The target is the sulfur reduction protein DsrE from Nitrospirota.

Target sequence: MKTLFLISSAPDTTEFRTAYRTAREMHADVCLLQSAVYASRGLDDKGLFVMSDDMHLRGIGNEETTATVIDYNRLVDMLTEADKVIGIF

Starting binder: QKKIIFDFSNQDPSAIQEFFRELLKALPKRKKKANNKKEKKRISNISRILSFIKKKLKDPDGSIVFIFPRPR

Backbone model:
């Protein structure tokens, strides 16, 4: 089973922390969107993806993260490939 | 089966709308780049699912669950 979490809430919220912990417990991939992209600076986990448009709108350069930087075309691929998608907005 | 769960109960509606706007913009571009019929069909299926979810965004529960048969 391949599970993908989409997380858009800010890293200092309960929603983010609960969703991220759950995704790690499940060994699911995580895609950071919108305000969640601020977490890309502090996380160094495998299976972590971050939306380029949201990073650049917030002044975060690609060099500031080890997460895989993606665009919405790549996100479409991830959505079609996953067995389960869980969006926490 | 493919299962999609979106929980919108705790989020700003404008953030939800922006997410769907960008995602639905990307789908036709990605479909154009698809290399075979199977890939195009998978992209079309997810496009239809996401358009349906967007239509239901006014659901007062704020959560949407879909379970679809896996494409062949």
């Amino acid at each position: 089973m391949k599970t993908l979490f989409l997380i858009s809430s800010a890293p200092d919220t309960t929603e983010f922390r609960t969703a991220y912990r759950t995704a790690r417990e499940m060994h699911a991939d995580v895609c950071l969107l919108q305000s969640a992209v601020y977490a890309s600076r502090g996380l160094d986990d495998k299976g972590l993806f971050v939306m380029s448009d949201d990073m650049h709108l917030r002044g975060i350069g690609n060099e500031e993260t080890t997460a895989t930087v993606i665009d919405y075309n790549r996100l479409v691929d991830m959505l079609t490939e996953a067995d389960k998608v869980i969006g926490i907005f | 089966q493919k299962k999609i769960i979106f929980d919108f109960s705790n989020q700003d509606p404008s953030a939800i709308q922006e997410f769907f706007r960008e995602l639905l913009k990307a789908l036709p571009k990605r479909k154009k780049k698809a290399n075979n019929k199977k890939e195009k069909k998978r992209i079309s299926n997810i496009s239809r699912i996401l358009s349906f979810i967007k239509k239901k965004l006014k659901d007062p529960d704020g959560s949407i669950v879909f379970i679809f048969p896996r494409p062949r």

Every effect described here was computed from predicted structures, and none has been confirmed by experiment.

The first design made the replacement Q1E at the binder's N-terminus, where Gln1 only grazed target Asp83. Predicted affinity was essentially unchanged, and the starting sequence remained the working design. Glu1 was just as peripheral, probably too loosely engaged for its charge to matter.

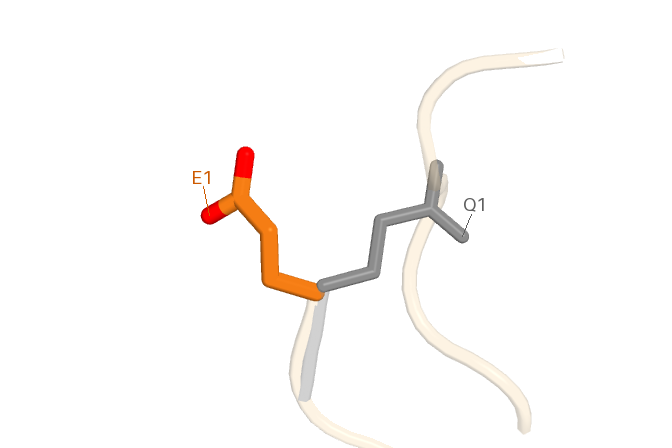
The Q1E site, with no target residue close enough to draw; close-ups show old side chains in gray, new ones in orange and target residues in blue. Each close-up shows one of several predicted models, with close polar atoms joined by dashes; only those that persist from model to model count as bonds in the text.

Next came Q11N with F19M. Loop residue Gln11 lay against target Phe89 and hydrogen-bonded to its backbone, while Phe19, in the first helix, contacted target Leu6, Leu33, Tyr72 and Phe89. The pair ranked worse and was dropped. The complex could not be modelled confidently. Methionine may have filled the hydrophobic patch less well, or asparagine may have been too short.

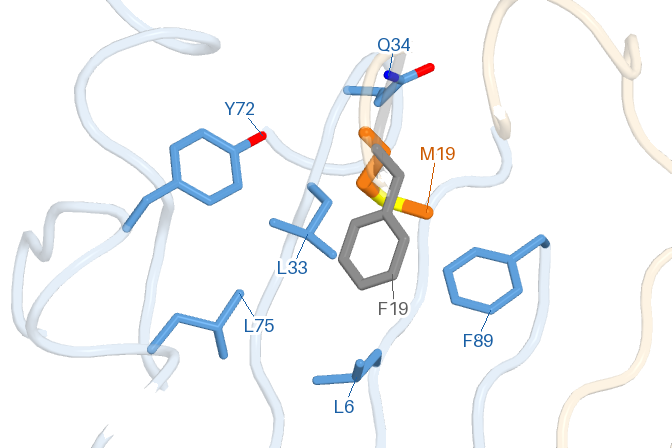
F19M among target Leu6, Leu33, Gln34, Tyr72, Leu75 and Phe89.

F8I altered a residue in the binder's first strand that rested against target Phe89. It outperformed the working design in silico and took its place. Ile8 itself made only slight contact with that ring, but binder Ile16 now reached it, so the smaller side chain may have let the helix settle closer.

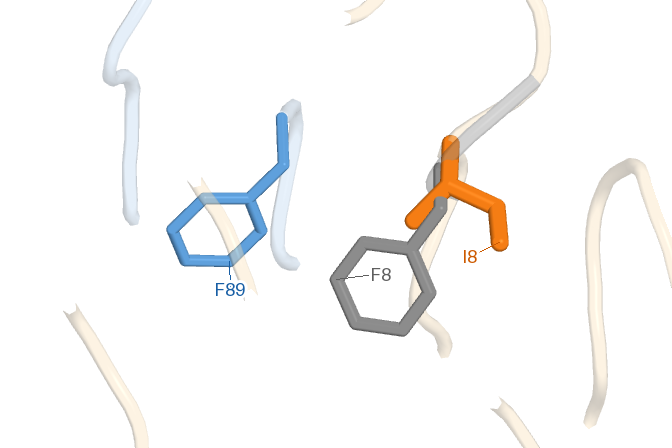
F8I beside target Phe89.

On the same strand, K3E changed a lysine that paired through its backbone with target Asp83 and Val85 and lay alongside target Lys84. Predicted affinity rose, and the replacement was kept. Glu3 preserved the pairing and formed a salt bridge with Lys84, probably turning repulsion between two lysines into attraction.

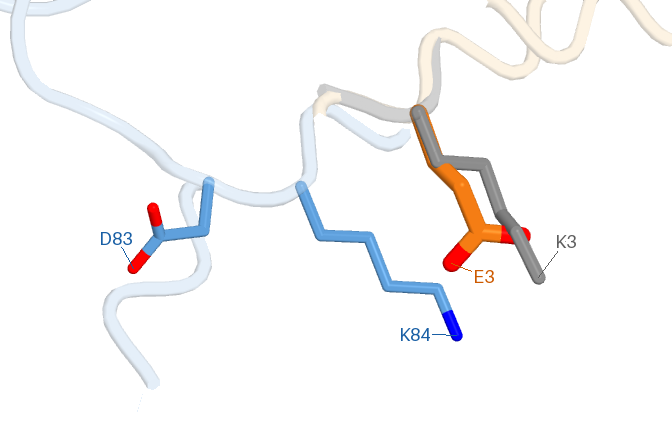
K3E with target Asp83 and Lys84.

I46F was made in the second helix, where Ile46 was by then only brushing target Leu79 and Thr80. The design ranked far worse and was discarded. Phe46 did meet Leu79, while binder Arg30 shifted its packing from target Asp77 to Asn73, with a new hydrogen bond. The bulky ring may have disturbed the seating of the helices.

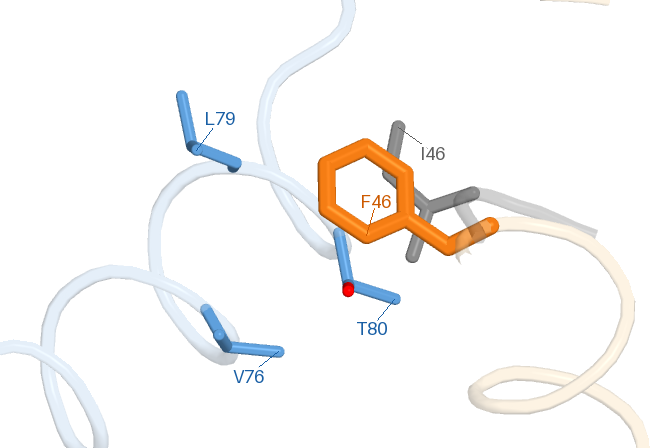
I46F near target Val76, Leu79 and Thr80.

D7N and E22Y were tested together. Asp7 made backbone hydrogen bonds with target Gly87 and Phe89, and Glu22, in the first helix, touched target Tyr72 close to the like charge of target Asp53. The pair ranked better and both were carried forward. Asn7 kept its bonds and added contact with target Ile88, Tyr22 stayed against Tyr72, and binder Ser9 extended the strand pairing at target Phe89. Shedding negative charge may have helped, though neither replacement can be credited alone.

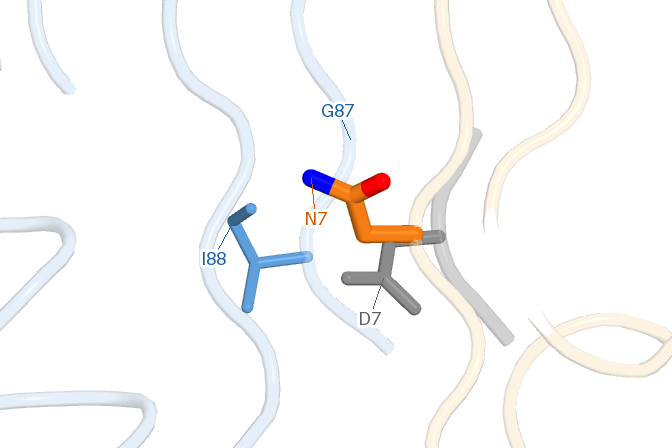
D7N next to target Gly87 and Ile88.

Another design combined L23G and L50I. Leu23, in the first helix, sat against target Tyr72 and Leu79, and Leu50, in the second, just reached that same leucine. Predicted affinity fell sharply, and neither was retained. No reliable binding mode emerged. Glycine is the likelier culprit, since it removes a hydrophobic side chain and destabilizes helices, but it was not tested separately.

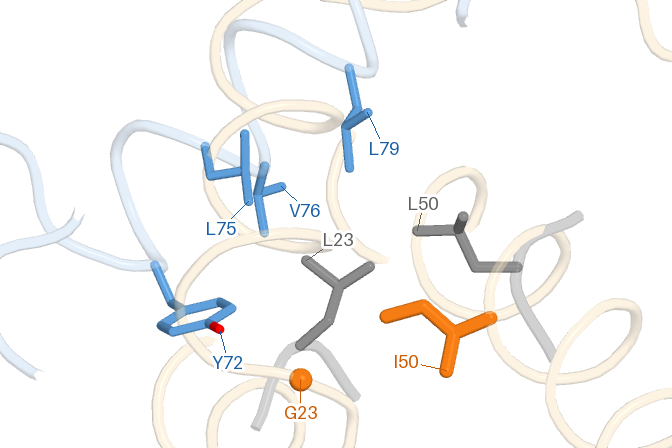
L23G and L50I overlaid on the earlier design's pose, with target Tyr72, Leu75, Val76 and Leu79.

E3A was paired with E18L. Glu3 held the salt bridge to target Lys84, whereas Glu18, in the first helix, hardly contacted target Gln34. This design underperformed badly in silico and was set aside. Its placement on the target was uncertain. Losing the salt bridge is a plausible cause, although Leu18 may have contributed.

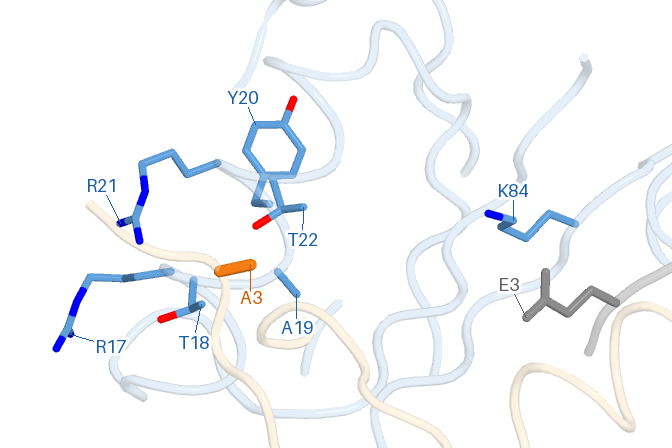
E3A superposed on the earlier design's pose, with target Lys84 and the stretch from Arg17 to Thr22.

Q1H and A26L followed, changing the terminal glutamine near target Asp83 and a first-helix alanine that nestled against target Tyr72. The result ranked far worse, so the working design stood. The model found no convincing arrangement for the complex. Since position 1 had tolerated glutamate, crowding by Leu26 seems the more likely explanation.

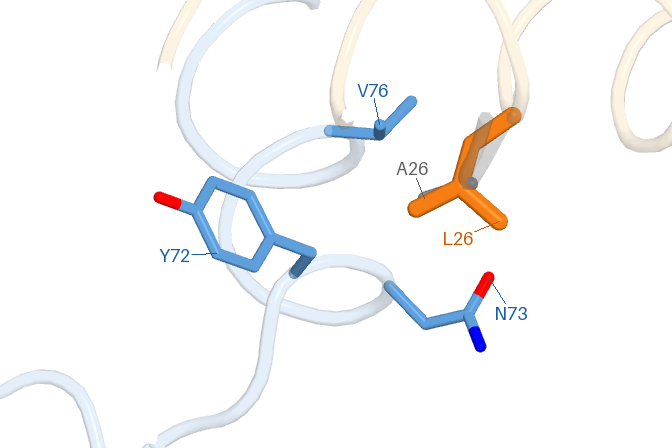
A26L facing target Tyr72, Asn73 and Val76.

F66T lay in the binder's second strand, where Phe66 had no consistent contact with the target. Predicted affinity fell, and phenylalanine stayed. Thr66 made no steady contact either, but binder Arg70 lost its hydrogen bond to target Ala82 and its salt bridge to Asp83, and binder Arg42 lost its packing against target Thr80. Phe66 may support the fold that positions these arginines.

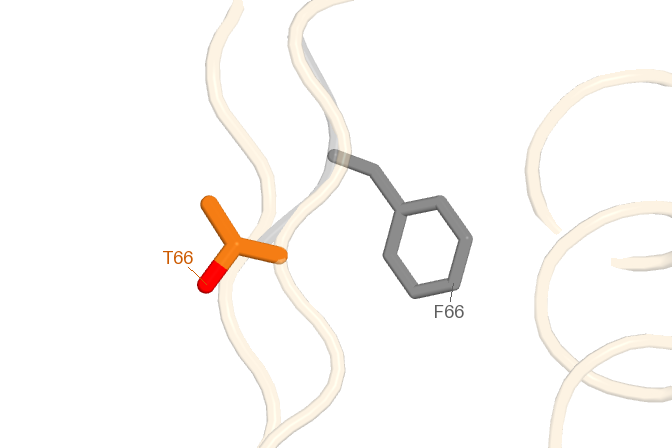
The F66T site, with no target residue near enough to show.

F6Q and R70K were then introduced together. Phe6, on the first strand, covered target Gly87 and Phe89, and Arg70, in the C-terminal loop, bonded to target Ala82 and Asp83. The design ranked much worse and was rejected. It could not be docked with confidence. A polar glutamine probably suited the hydrophobic surface poorly, though lysine may also have failed to reproduce the arginine's bonds.

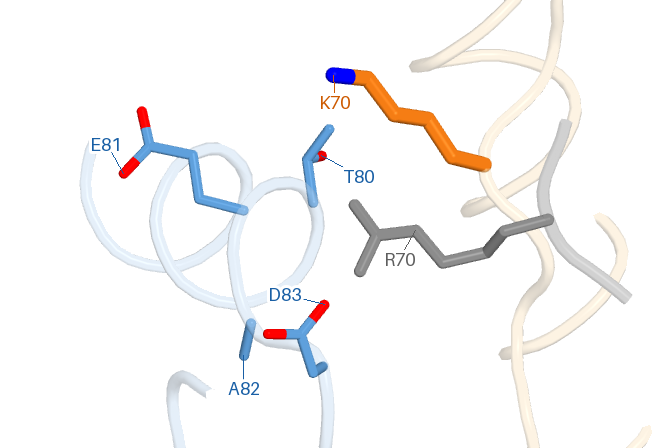
R70K laid onto the earlier design's pose, with target Thr80, Glu81, Ala82 and Asp83.

Y22N revisited the tyrosine lying against target Tyr72. Predicted affinity held about level, and the working design kept Tyr22. Asn22 still touched Tyr72, so an aromatic ring appeared unnecessary. Any earlier benefit at this position may have come simply from removing glutamate near target Asp53.

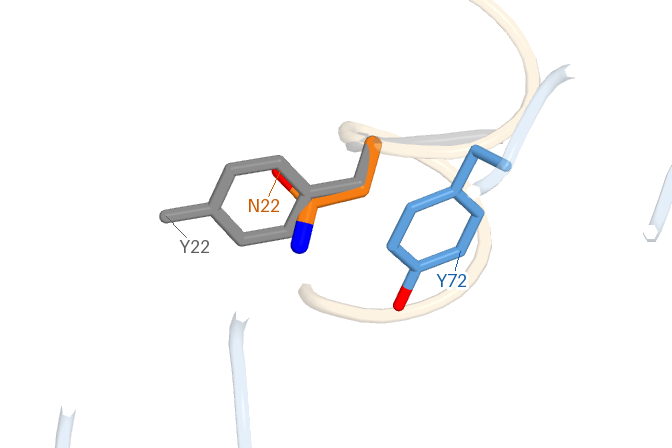
Y22N against target Tyr72.

I16L swapped one isomer for another in the first helix, where Ile16 contacted target Phe89. It underperformed by a wide margin in silico and was not adopted. Leu16 still reached Phe89, while binder Phe19 lost target Leu6 and binder Arg70 lost its bond to target Ala82. Other contacts were gained, and these small shifts do not readily explain so large a drop.

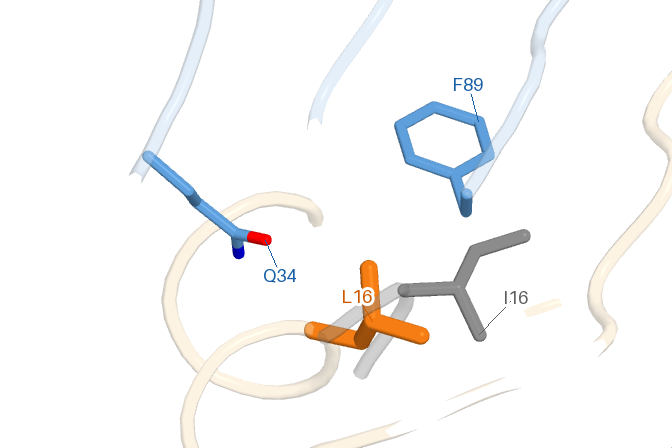
I16L near target Gln34 and Phe89.

F6P changed, on its own this time, the phenylalanine over target Gly87 and Phe89. Predicted affinity fell steeply, and Phe6 was retained. No dependable complex was predicted. Proline lacks both the ring's reach and a backbone NH, so it probably cost hydrophobic contact and distorted the pairing strand.

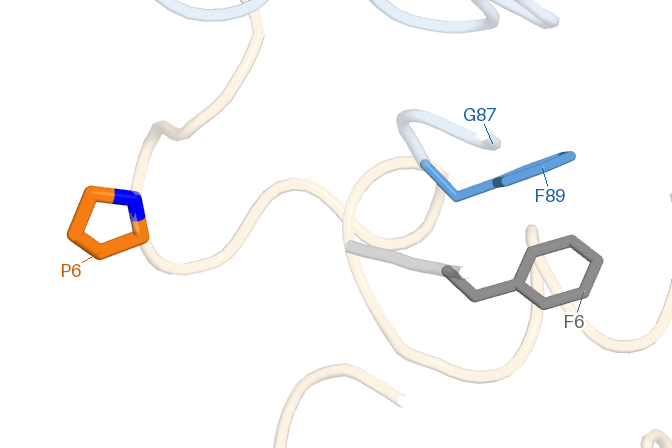
F6P overlaid on the earlier design's pose, with target Gly87 and Phe89.

K2N was combined with A26S. Lys2, just before the first strand, hydrogen-bonded to the backbone of target Leu79, Thr80 and Ala82, and Ala26 touched target Tyr72. The pair ranked far worse and was left behind. The binder's position was poorly defined. Asparagine may have been too short to make the lysine's bonds, or serine too polar for its close-packed site.

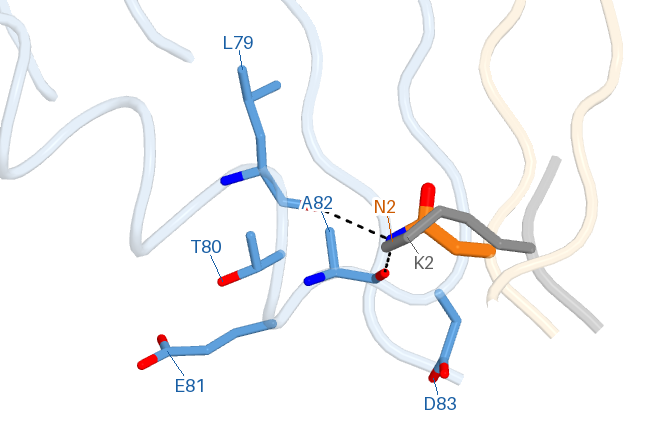
K2N beside target Leu79, Thr80, Glu81, Ala82 and Asp83.

K2L came with N7S, changing that same hydrogen-bonding lysine and the asparagine that paired with target Gly87 and Phe89 and touched Ile88. Predicted affinity rose, and this became the working design. Leu2 only skimmed target residues Ala82 to Val85, and Ser7 kept the backbone bonds without the Ile88 contact. Binder Phe6 gained target Leu6 and Val85, and binder Ile8 closed onto target Phe89, although a few contacts elsewhere were lost. The strand may have seated better, through either replacement or both. Evidently the bonds made by Lys2 were dispensable in this setting.

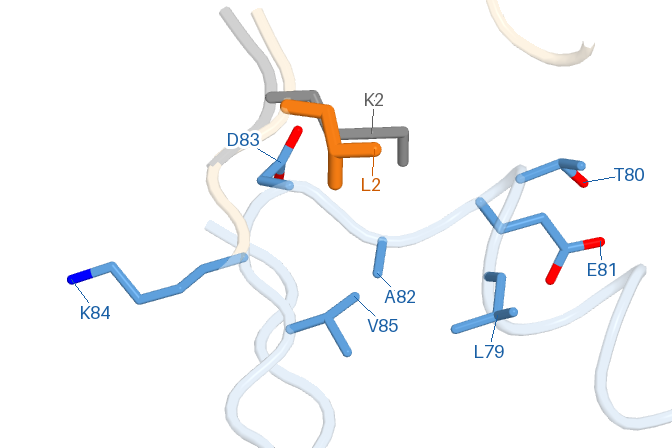
K2L alongside the target stretch from Leu79 to Val85.

That design was the best overall. Carrying K2L, K3E, D7S, F8I and E22Y, it ranked far better than the start and had a confidently predicted interface.

Final binder: QLEIIFSISNQDPSAIQEFFRYLLKALPKRKKKANNKKEKKRISNISRILSFIKKKLKDPDGSIVFIFPRPR

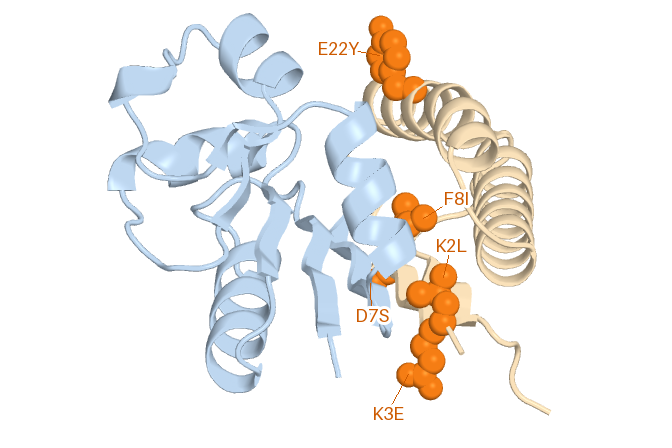
The whole final complex, with the target in pale blue, the binder in pale orange and side chains that differ from the start as orange spheres.

The predictions favor a binder that pairs an unbroken strand with the target's Asp83 to Phe89 segment, through the backbone of binder positions 3, 5, 7 and 9. Along that strand they favor glutamate at 3 opposite target Lys84, phenylalanine at 6 and isoleucine over phenylalanine at 8. Small, uncharged residues at 7 accompanied improvements, as did leucine at 2, though neither was tested alone.

In the favored arrangement, binder Ile16, Phe19, Leu23, Ala26 and Leu27 form a hydrophobic helix face toward target Phe89, Leu33, Tyr72, Leu75, Val76 and Leu79, while position 22 accepts either tyrosine or asparagine. At the rim, binder Arg30 forms a salt bridge with target Asp77, and binder Arg42 bonds to the backbone of target Leu79, Thr80 and Ala82, much as Lys2 once did.

The predictions argue against proline in the pairing strand, leucine at 16, phenylalanine at 46 and threonine in place of Phe66. With less certainty, because these replacements came in pairs, they also disfavor glutamine at 6, methionine at 19, glycine at 23, and a larger or more polar side chain at 26.